Nanobody variants against a bacterial putative pterin-4-alpha-carbinolamine dehydratase

Target sequence: MAVLSEKEIKEKLKHLEGWQLKGNEIYKTYKHKTFKDAIAFVNTVSDLAEEANHHPDFLIQYNKVTLTLSTHSQGGVTDNDITLAKKIDKAK

Starting nanobody (VHH): EVQLVESGGGLVQPGGSLRLSCAASGFTSFYYTVIGWVRRAPGKGEELVAYIRVYNGETWYADSVKGRFTISADISKNTAYLQMNSLRVEDTAVYYCAQAAFATRDVDGYVYWGQGTLVTVSS

Modelled complex:
């Protein structure tokens, strides 16, 4: 899977809500009503990540979950990251 | 790996009853999930008929089935159920079990889906 250029990433992110590019990663913060809702979201994202064999970094700050995606073996953002981001957005 | 498997569909006369089962496997947590039942009648779109948030038992029912259908979950068996009583011809549909992260009435919010089980209500 080839690392996407900044131009390619920005074009693909136009079709996603709230995902942003920072360096060689993309990220989005989801805010939930309760801590249990945040954990329920994390569990569903975990299922999606296992299915894809591609896992985001999770930062859980009470009712906020920040997901960060990159393909570390390639040193940047690939289509694997974009595809998983799309699936996660559908689950919100 | 994640699977939802429906069972219990069949042919029944108006006024009859059926109990559908939805066996869940491979999920990180059945406890934290929402299970819904969606039906698709011939020539019609999808209709969410009920959901249950497993960990607290919160339920919702569509007006078309309220008072006749009951959704429940058995955490120890990773299984949700739809008890369908006083069945009518218009309840004829393929019934799907589906999973969401949140209690939602929006069919688009359901992530994992079973294969469906056919319920036919006919004289």
């Amino acid at each position: 899977m080839a690392v996407l250029s900044e131009k390619e990433i920005k074009e693909k992110l136009k079709h996603l809500e709230g995902w942003q590019l920072k360096g060689n990663e993309i990220y989005k913060t989801y805010k939930h009503k309760t801590f249990k809702d945040a954990i329920a979201f994390v569990n569903t994202v975990s299922d999606l990540a296992e299915e894809a064999n591609h896992h985001p970094d999770f930062l859980i700050q009470y009712n906020k979950v920040t997901l960060t995606l990159s393909t570390h073996s390639q040193g940047g953002v690939t289509d694997n990251d974009i595809t998983l981001a799309k699936k996660i957005d559908k689950a919100k | 790996e994640v699977q939802l498997v429906e069972s219990g569909g069949g042919l029944v006369q108006p006024g009859g009853s059926l109990r559908l089962s939805c066996a869940a496997s491979g999920f990180t947590s059945f406890y934290y999930t929402v299970i819904g039942w969606v039906r698709r009648a011939p020539g019609k779109g999808e209709e969410l008929v009920a959901y249950i948030r497993v960990y607290n038992g919160e339920t919702w029912y569509a007006d078309s089935v309220k008072g006749r259908f009951t959704i429940s979950a058995d955490i120890s068996k990773n299984t949700a159920y739809l008890q369908m009583n006083s069945l009518r011809v218009e309840d004829t549909a393929v019934y799907y079990c589906a999973q969401a992260a949140f209690a939602t009435r929006d069919v688009d919010g359901y992530v994992y889906w079973g294969q469906g089980t056919l319920v036919t209500v006919s004289s």

The site is a mostly helical face of the dehydratase. Target Ile39, Ala40, Phe41, Thr44, Leu48 and Ala91 offer largely nonpolar surface among charged residues such as Lys36, Asp37, Asp47 and Glu51. The nanobody meets it mainly through its binding loops, CDR1, CDR2 and CDR3. Numbering is sequential along each chain and follows no antibody scheme.

All structures and binding outcomes here are computed, not measured. Each variant is compared with its parent, the best design so far.

1. Q: Does Ala101Ser give the target a stronger partner than the starting design? A: No, it is predicted to be a far weaker one. Ala101 in CDR3 rests against target Thr44, while the serine variant has no reliable modelled placement. The added hydroxyl may be costly to bury where a methyl group fits.

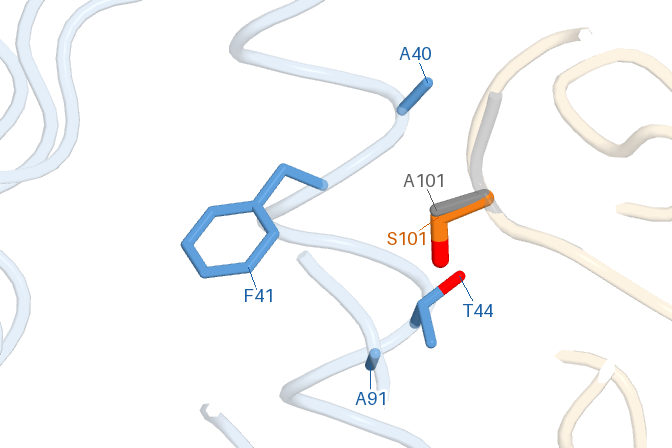
Ala101Ser laid onto the parent's pose near target Ala40, Phe41, Thr44 and Ala91, with the old side chain gray, the new one orange and target residues blue. In every panel, a dashed line is a polar contact in that particular model; some don't hold up in repeat predictions, and the text doesn't count them.

2. Q: If Tyr32Gln were the only difference from the parent, would binding remain the same? A: No, it is predicted to fall sharply. The CDR1 tyrosine covers target Ile39 and Ala40, and with glutamine the complex becomes uncertain. A flexible, polar amide is probably a poor substitute for a ring on this nonpolar patch.

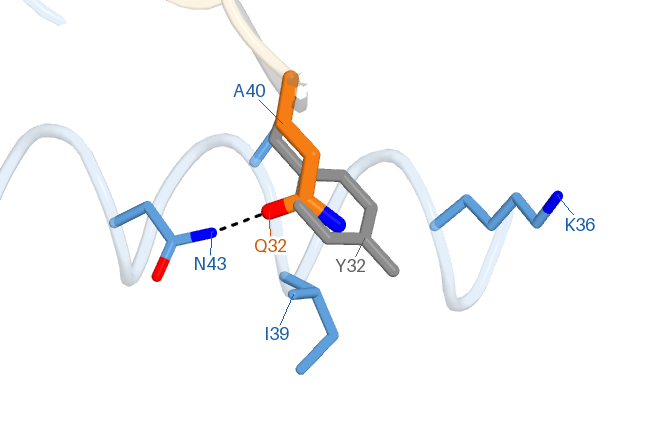
Tyr32Gln beside target Lys36, Ile39, Ala40 and Asn43.

3. Q: Which binds more strongly, Thr28Phe or the parent? A: Neither; they look about equivalent in the prediction. Thr28 in CDR1 hydrogen-bonds to target Ser46 and Asp47. Phenylalanine loses those side-chain bonds but keeps the backbone bond to Asp47 and lies against target Ser46, Asp47 and Glu50. The new packing may offset the loss, and threonine stays.

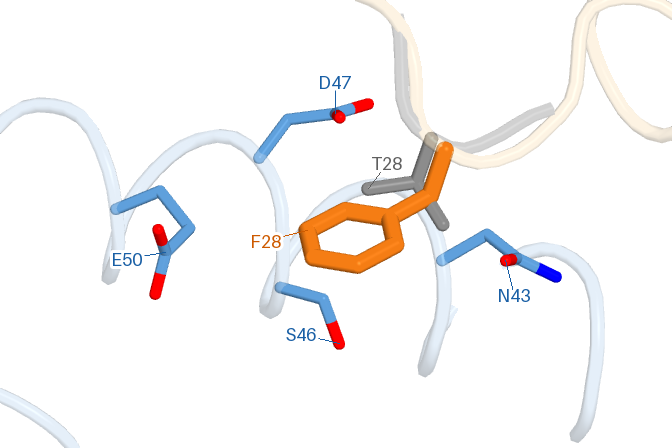
Thr28Phe with target Asn43, Ser46, Asp47 and Glu50.

4. Q: Is Tyr112Arg deleterious to binding? A: Yes, the predicted loss is large. Tyr112 in CDR3 lies against target Asp47 and Leu48 and hydrogen-bonds to Glu51 and the Asp47 backbone. Arginine might seem suited to these acidic neighbours, yet no dependable pose emerges. Charge apparently cannot replace the ring and its hydroxyl.

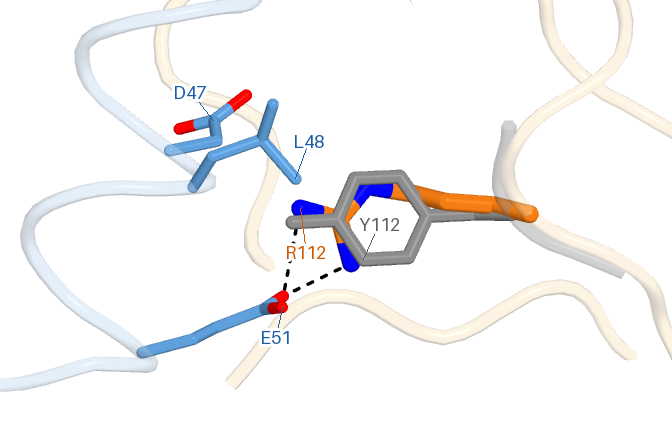
Tyr112Arg with target Asp47, Leu48 and Glu51.

5. Q: What is the predicted effect of Val111Ile on binding? A: Neutral. Either branched side chain at this CDR3 position touches target Ala91. The extra carbon finds no new partner, and valine is retained.

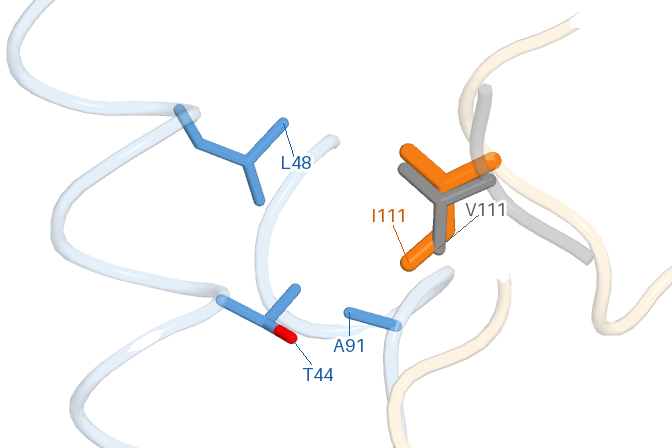
Val111Ile near target Thr44, Leu48 and Ala91.

6. Q: Would the Tyr55Trp variant bind better or worse than the parent? A: Better, by prediction. The CDR2 tyrosine leans on target Lys36, while tryptophan also reaches Asp37 and Ala40. Elsewhere, binder Ala101 gains contact with target Phe41. The larger ring plausibly helps by covering more of the helix, and this variant becomes the parent.

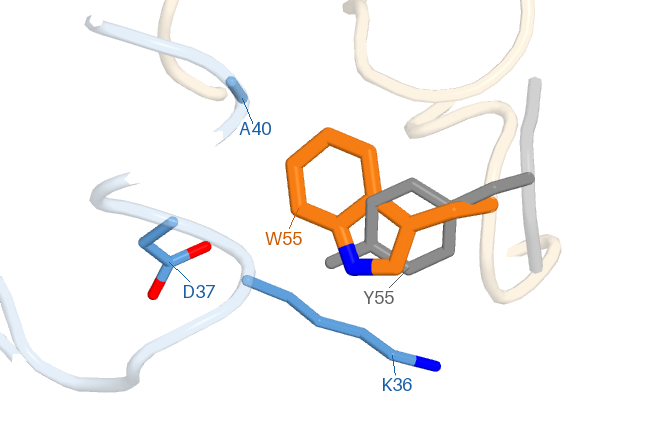
Tyr55Trp beside target Lys36, Asp37 and Ala40.

7. Q: Does Tyr32Phe make a stronger partner than the new parent? A: No, it is predicted to be roughly equivalent. Both rings contact target Lys36, Ile39 and Ala40, suggesting that the hydroxyl contributes little here. The parent keeps tyrosine.

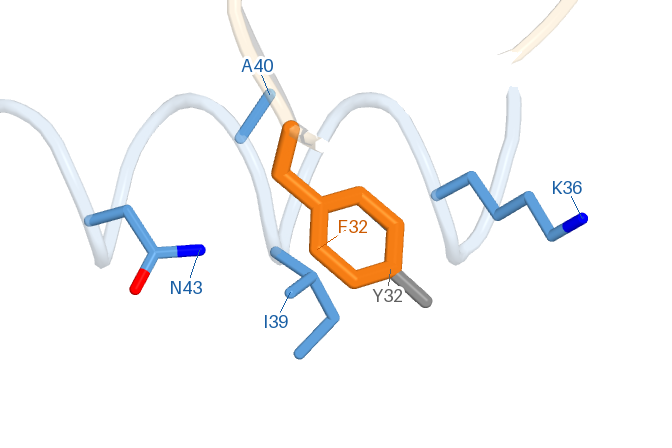
Tyr32Phe with target Lys36, Ile39, Ala40 and Asn43.

8. Q: If Tyr112Arg were the only change to the parent that now carries Trp55, would binding stay the same? A: No, a steep decrease is again predicted. Tyrosine still engages target Asp47, Leu48 and Glu51, and the arginine variant cannot be placed with confidence. The broader CDR2 contact does not seem to compensate.

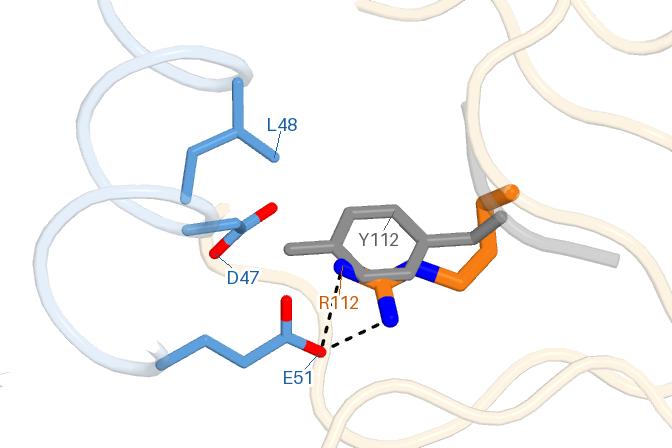
Tyr112Arg shown against target Asp47, Leu48 and Glu51.

9. Q: How does Thr28Tyr rank against the parent? A: The parent is predicted to bind far more strongly. Its threonine touches target Asn43 and hydrogen-bonds to Ser46 and Asp47, whereas tyrosine leaves the binding arrangement unresolved. Bulk alone is an unlikely cause, since phenylalanine is tolerated in the earlier parent. The hydroxyl or the changed background may matter, but the contacts do not settle it.

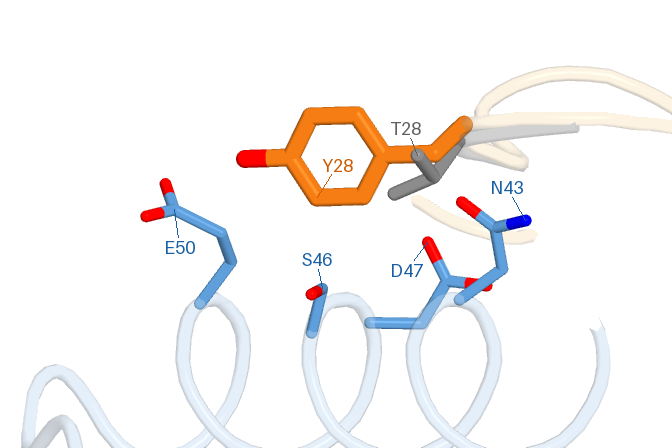
Thr28Tyr near target Asn43, Ser46, Asp47 and Glu50.

10. Q: Does Tyr31Phe harm binding? A: No, it is predicted to be neutral. Tyr31 in CDR1 only grazes target Lys36, and phenylalanine makes no lasting contact. There seems to be little to lose here, and the parent is unchanged.

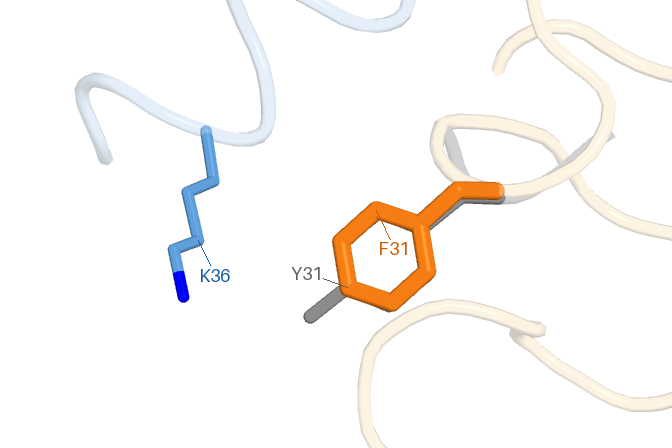
Tyr31Phe with target Lys36.

11. Q: What, briefly, is the computed effect of Val111Tyr on binding? A: Strongly negative. Valine touches target Ala91, while tyrosine adds packing against Thr44 and Leu48 and hydrogen bonds to the backbone of target Ile88 and Ala91. These extra contacts do not explain the loss. As isoleucine is tolerated, the much larger ring may crowd the interface.

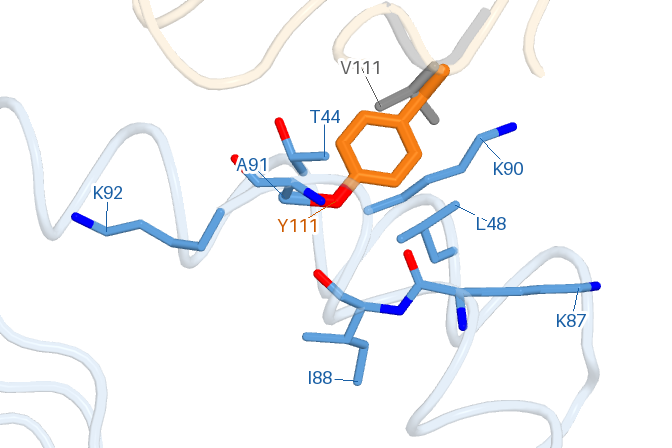
Val111Tyr among target residues including Thr44, Leu48, Ile88 and Ala91.

12. Q: Would Tyr32Lys bind better or worse than the parent? A: Far worse, the prediction says. Without the ring over target Lys36, Ile39 and Ala40, no convincing complex is modelled. Repulsion from Lys36 could contribute, but the glutamine and phenylalanine results point to the missing ring as the shared problem.

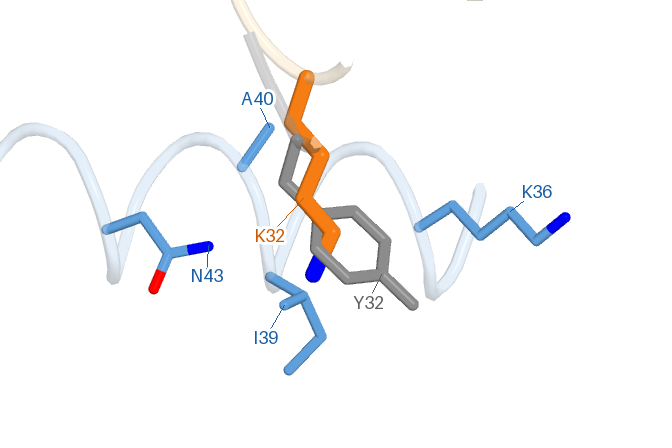
Tyr32Lys beside target Lys36, Ile39, Ala40 and Asn43.

13. Q: Does Trp55Ser offer the target a stronger partner? A: No, a much weaker one is expected. Tryptophan spans target Lys36, Asp37 and Ala40, and the serine variant has no well-defined placement. Serine is probably too small to cover that surface, which fits tryptophan's advantage over tyrosine.

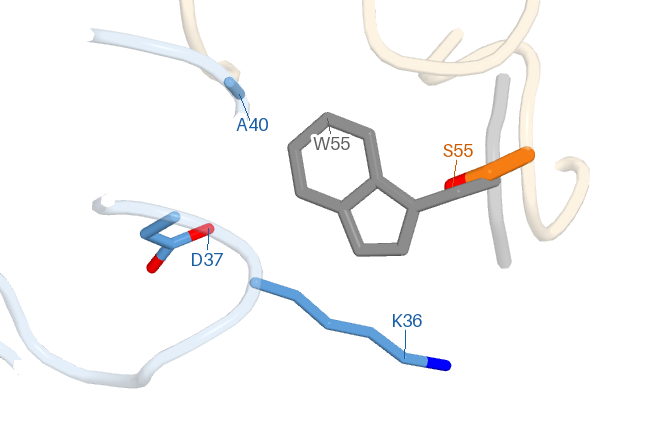
Trp55Ser with target Lys36, Asp37 and Ala40.

14. Q: With Tyr112Lys as the sole mutation, would binding hold steady? A: No, it is predicted to drop greatly. Lysine forms a salt bridge with target Glu51, and binder Val111 gains contact with target Lys90. However, tyrosine's packing against target Asp47 and Leu48 disappears, along with its bond to the Asp47 backbone. As with arginine, a complementary charge seems a poor trade for that fit.

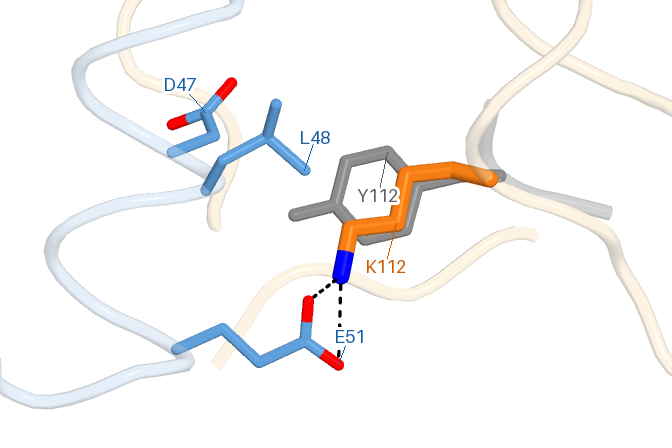
Tyr112Lys near target Asp47, Leu48 and Glu51.

15. Q: Which is the stronger binder, Asp108Ala or the parent? A: Neither; their predicted binding is similar. This CDR3 position just brushes target Lys90 with either side chain, so the opposite charges appear to contribute little. Aspartate stays.

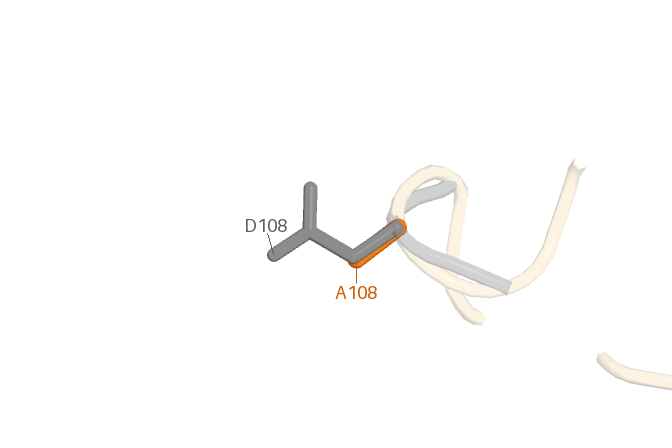
Asp108Ala, with no target residue close enough to be drawn.

16. Q: Is Ser29Leu detrimental to binding? A: Yes, severely so in the prediction. Ser29 in CDR1 sits against target Asn43, and leucine yields no trustworthy pose. A bulky hydrocarbon side chain may fit badly so close to that polar amide.

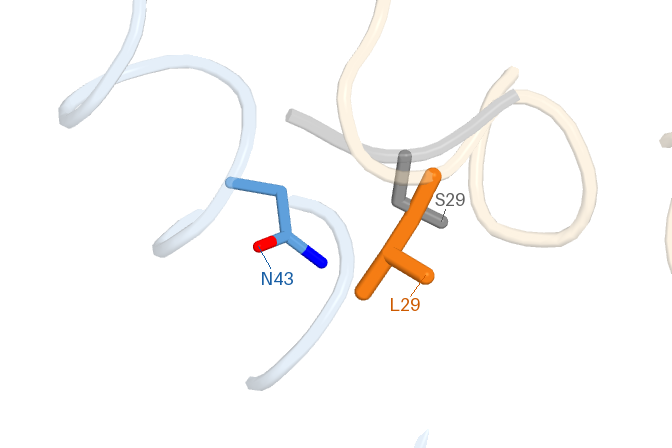
Ser29Leu beside target Asn43.

17. Q: How does Phe102Leu affect predicted binding? A: Positively. In the current parent this CDR3 phenylalanine rests on target Lys92, whereas leucine rests on target Asp37. The smaller side chain may let the loop settle more comfortably, though the exchange of contacts alone does not explain the gain. Leu102 is carried forward alongside Trp55.

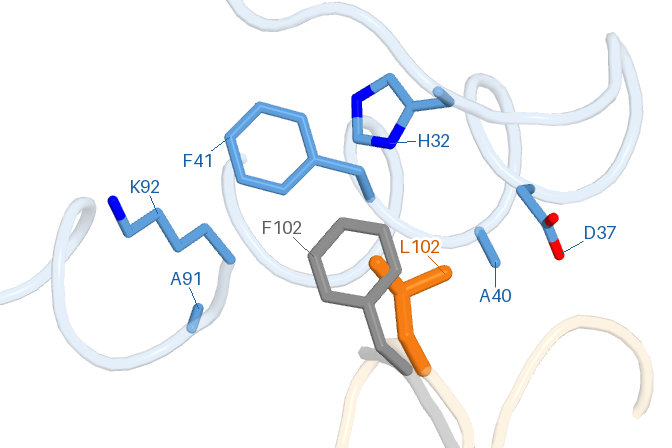
Phe102Leu among target His32, Asp37, Ala40, Phe41, Ala91 and Lys92.

18. Q: Would the Gly109Arg variant bind better or worse than this parent? A: It is predicted to bind better. Gly109 in CDR3 skims target Lys90, and arginine extends that faint contact across target Asp89, Lys90, Ala91 and Lys92. Attraction to Asp89 or the target's terminal carboxylate is conceivable, but no firm interaction accounts for the result. Arg109 joins the parent.

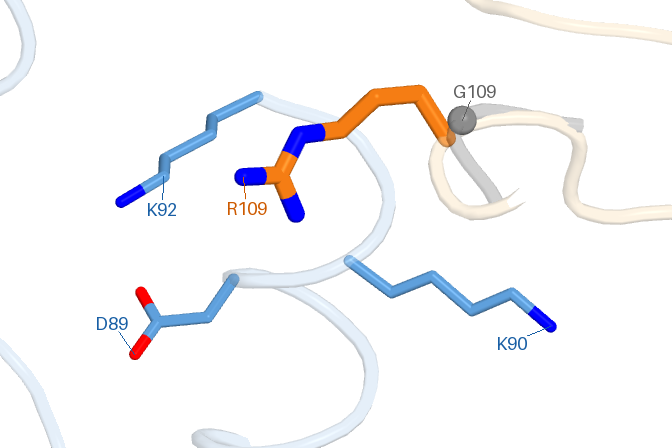
Gly109Arg near target Asp89, Lys90 and Lys92.

19. Q: Does Phe27Asp give the target a stronger partner than the parent? A: No, a far weaker one is predicted. Phe27 in CDR1 hardly reaches target Asp47, yet aspartate leaves the nanobody's placement in doubt. So marginal a contact explains little. The ring may support the loop's shape, or the new charge may repel Asp47.

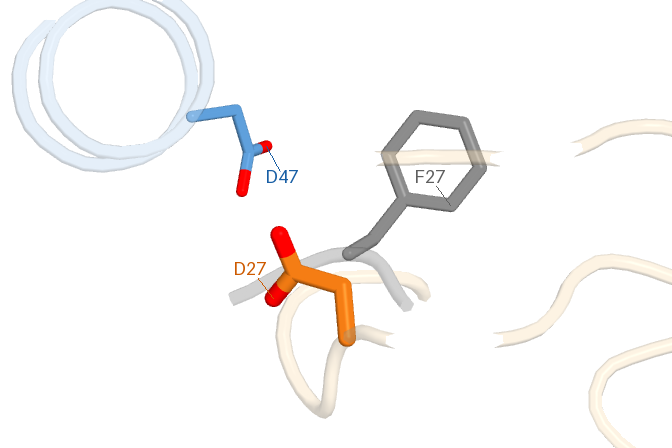
Phe27Asp laid onto the parent's pose near target Asp47.

The best design overall is Tyr55Trp/Phe102Leu/Gly109Arg. Its predicted binding is far better than that of the starting nanobody, and its interface is modelled with confidence.

Final sequence: EVQLVESGGGLVQPGGSLRLSCAASGFTSFYYTVIGWVRRAPGKGEELVAYIRVWNGETWYADSVKGRFTISADISKNTAYLQMNSLRVEDTAVYYCAQAALATRDVDRYVYWGQGTLVTVSS

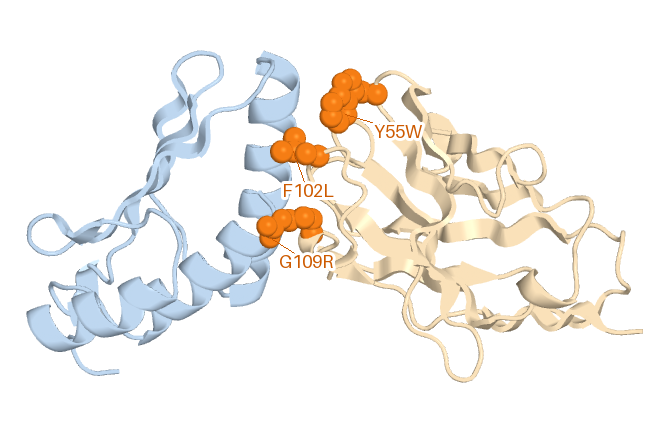
The whole final complex, with the target pale blue, the binder pale orange and side chains that differ from the start as orange spheres.

Against this target, the predictions favor aromatic cover over the helix from Lys36 to Ala40, with tyrosine or phenylalanine at binder position 32 and tryptophan at 55. Further along, they favor binder Tyr112, which combines packing on target Asp47 and Leu48 with hydrogen bonds to Glu51 and the Asp47 backbone.

Between these rings, compact binder residues are preferred: Ala101 against target Phe41 and Thr44, Ser29 against target Asn43, and valine or isoleucine at 111 against target Ala91. Binder Thr28 supplies hydrogen bonds to target Ser46 and Asp47. Binder Gln99 bonds to target Thr44 and framework Val2 touches target Asp47, though neither is tested by mutation. In CDR3, leucine at 102 and arginine at 109 are also favored, for less clear reasons.

The predictions disfavor replacing the binder's rings at 27, 32, 55 or 112 with the polar or charged side chains tried. They also disfavor serine at 101, leucine at 29, and tyrosine at 28 or 111. On this surface, a new salt bridge or additional contacts can accompany much weaker predicted binding, so each should be weighed against the fit it may disturb.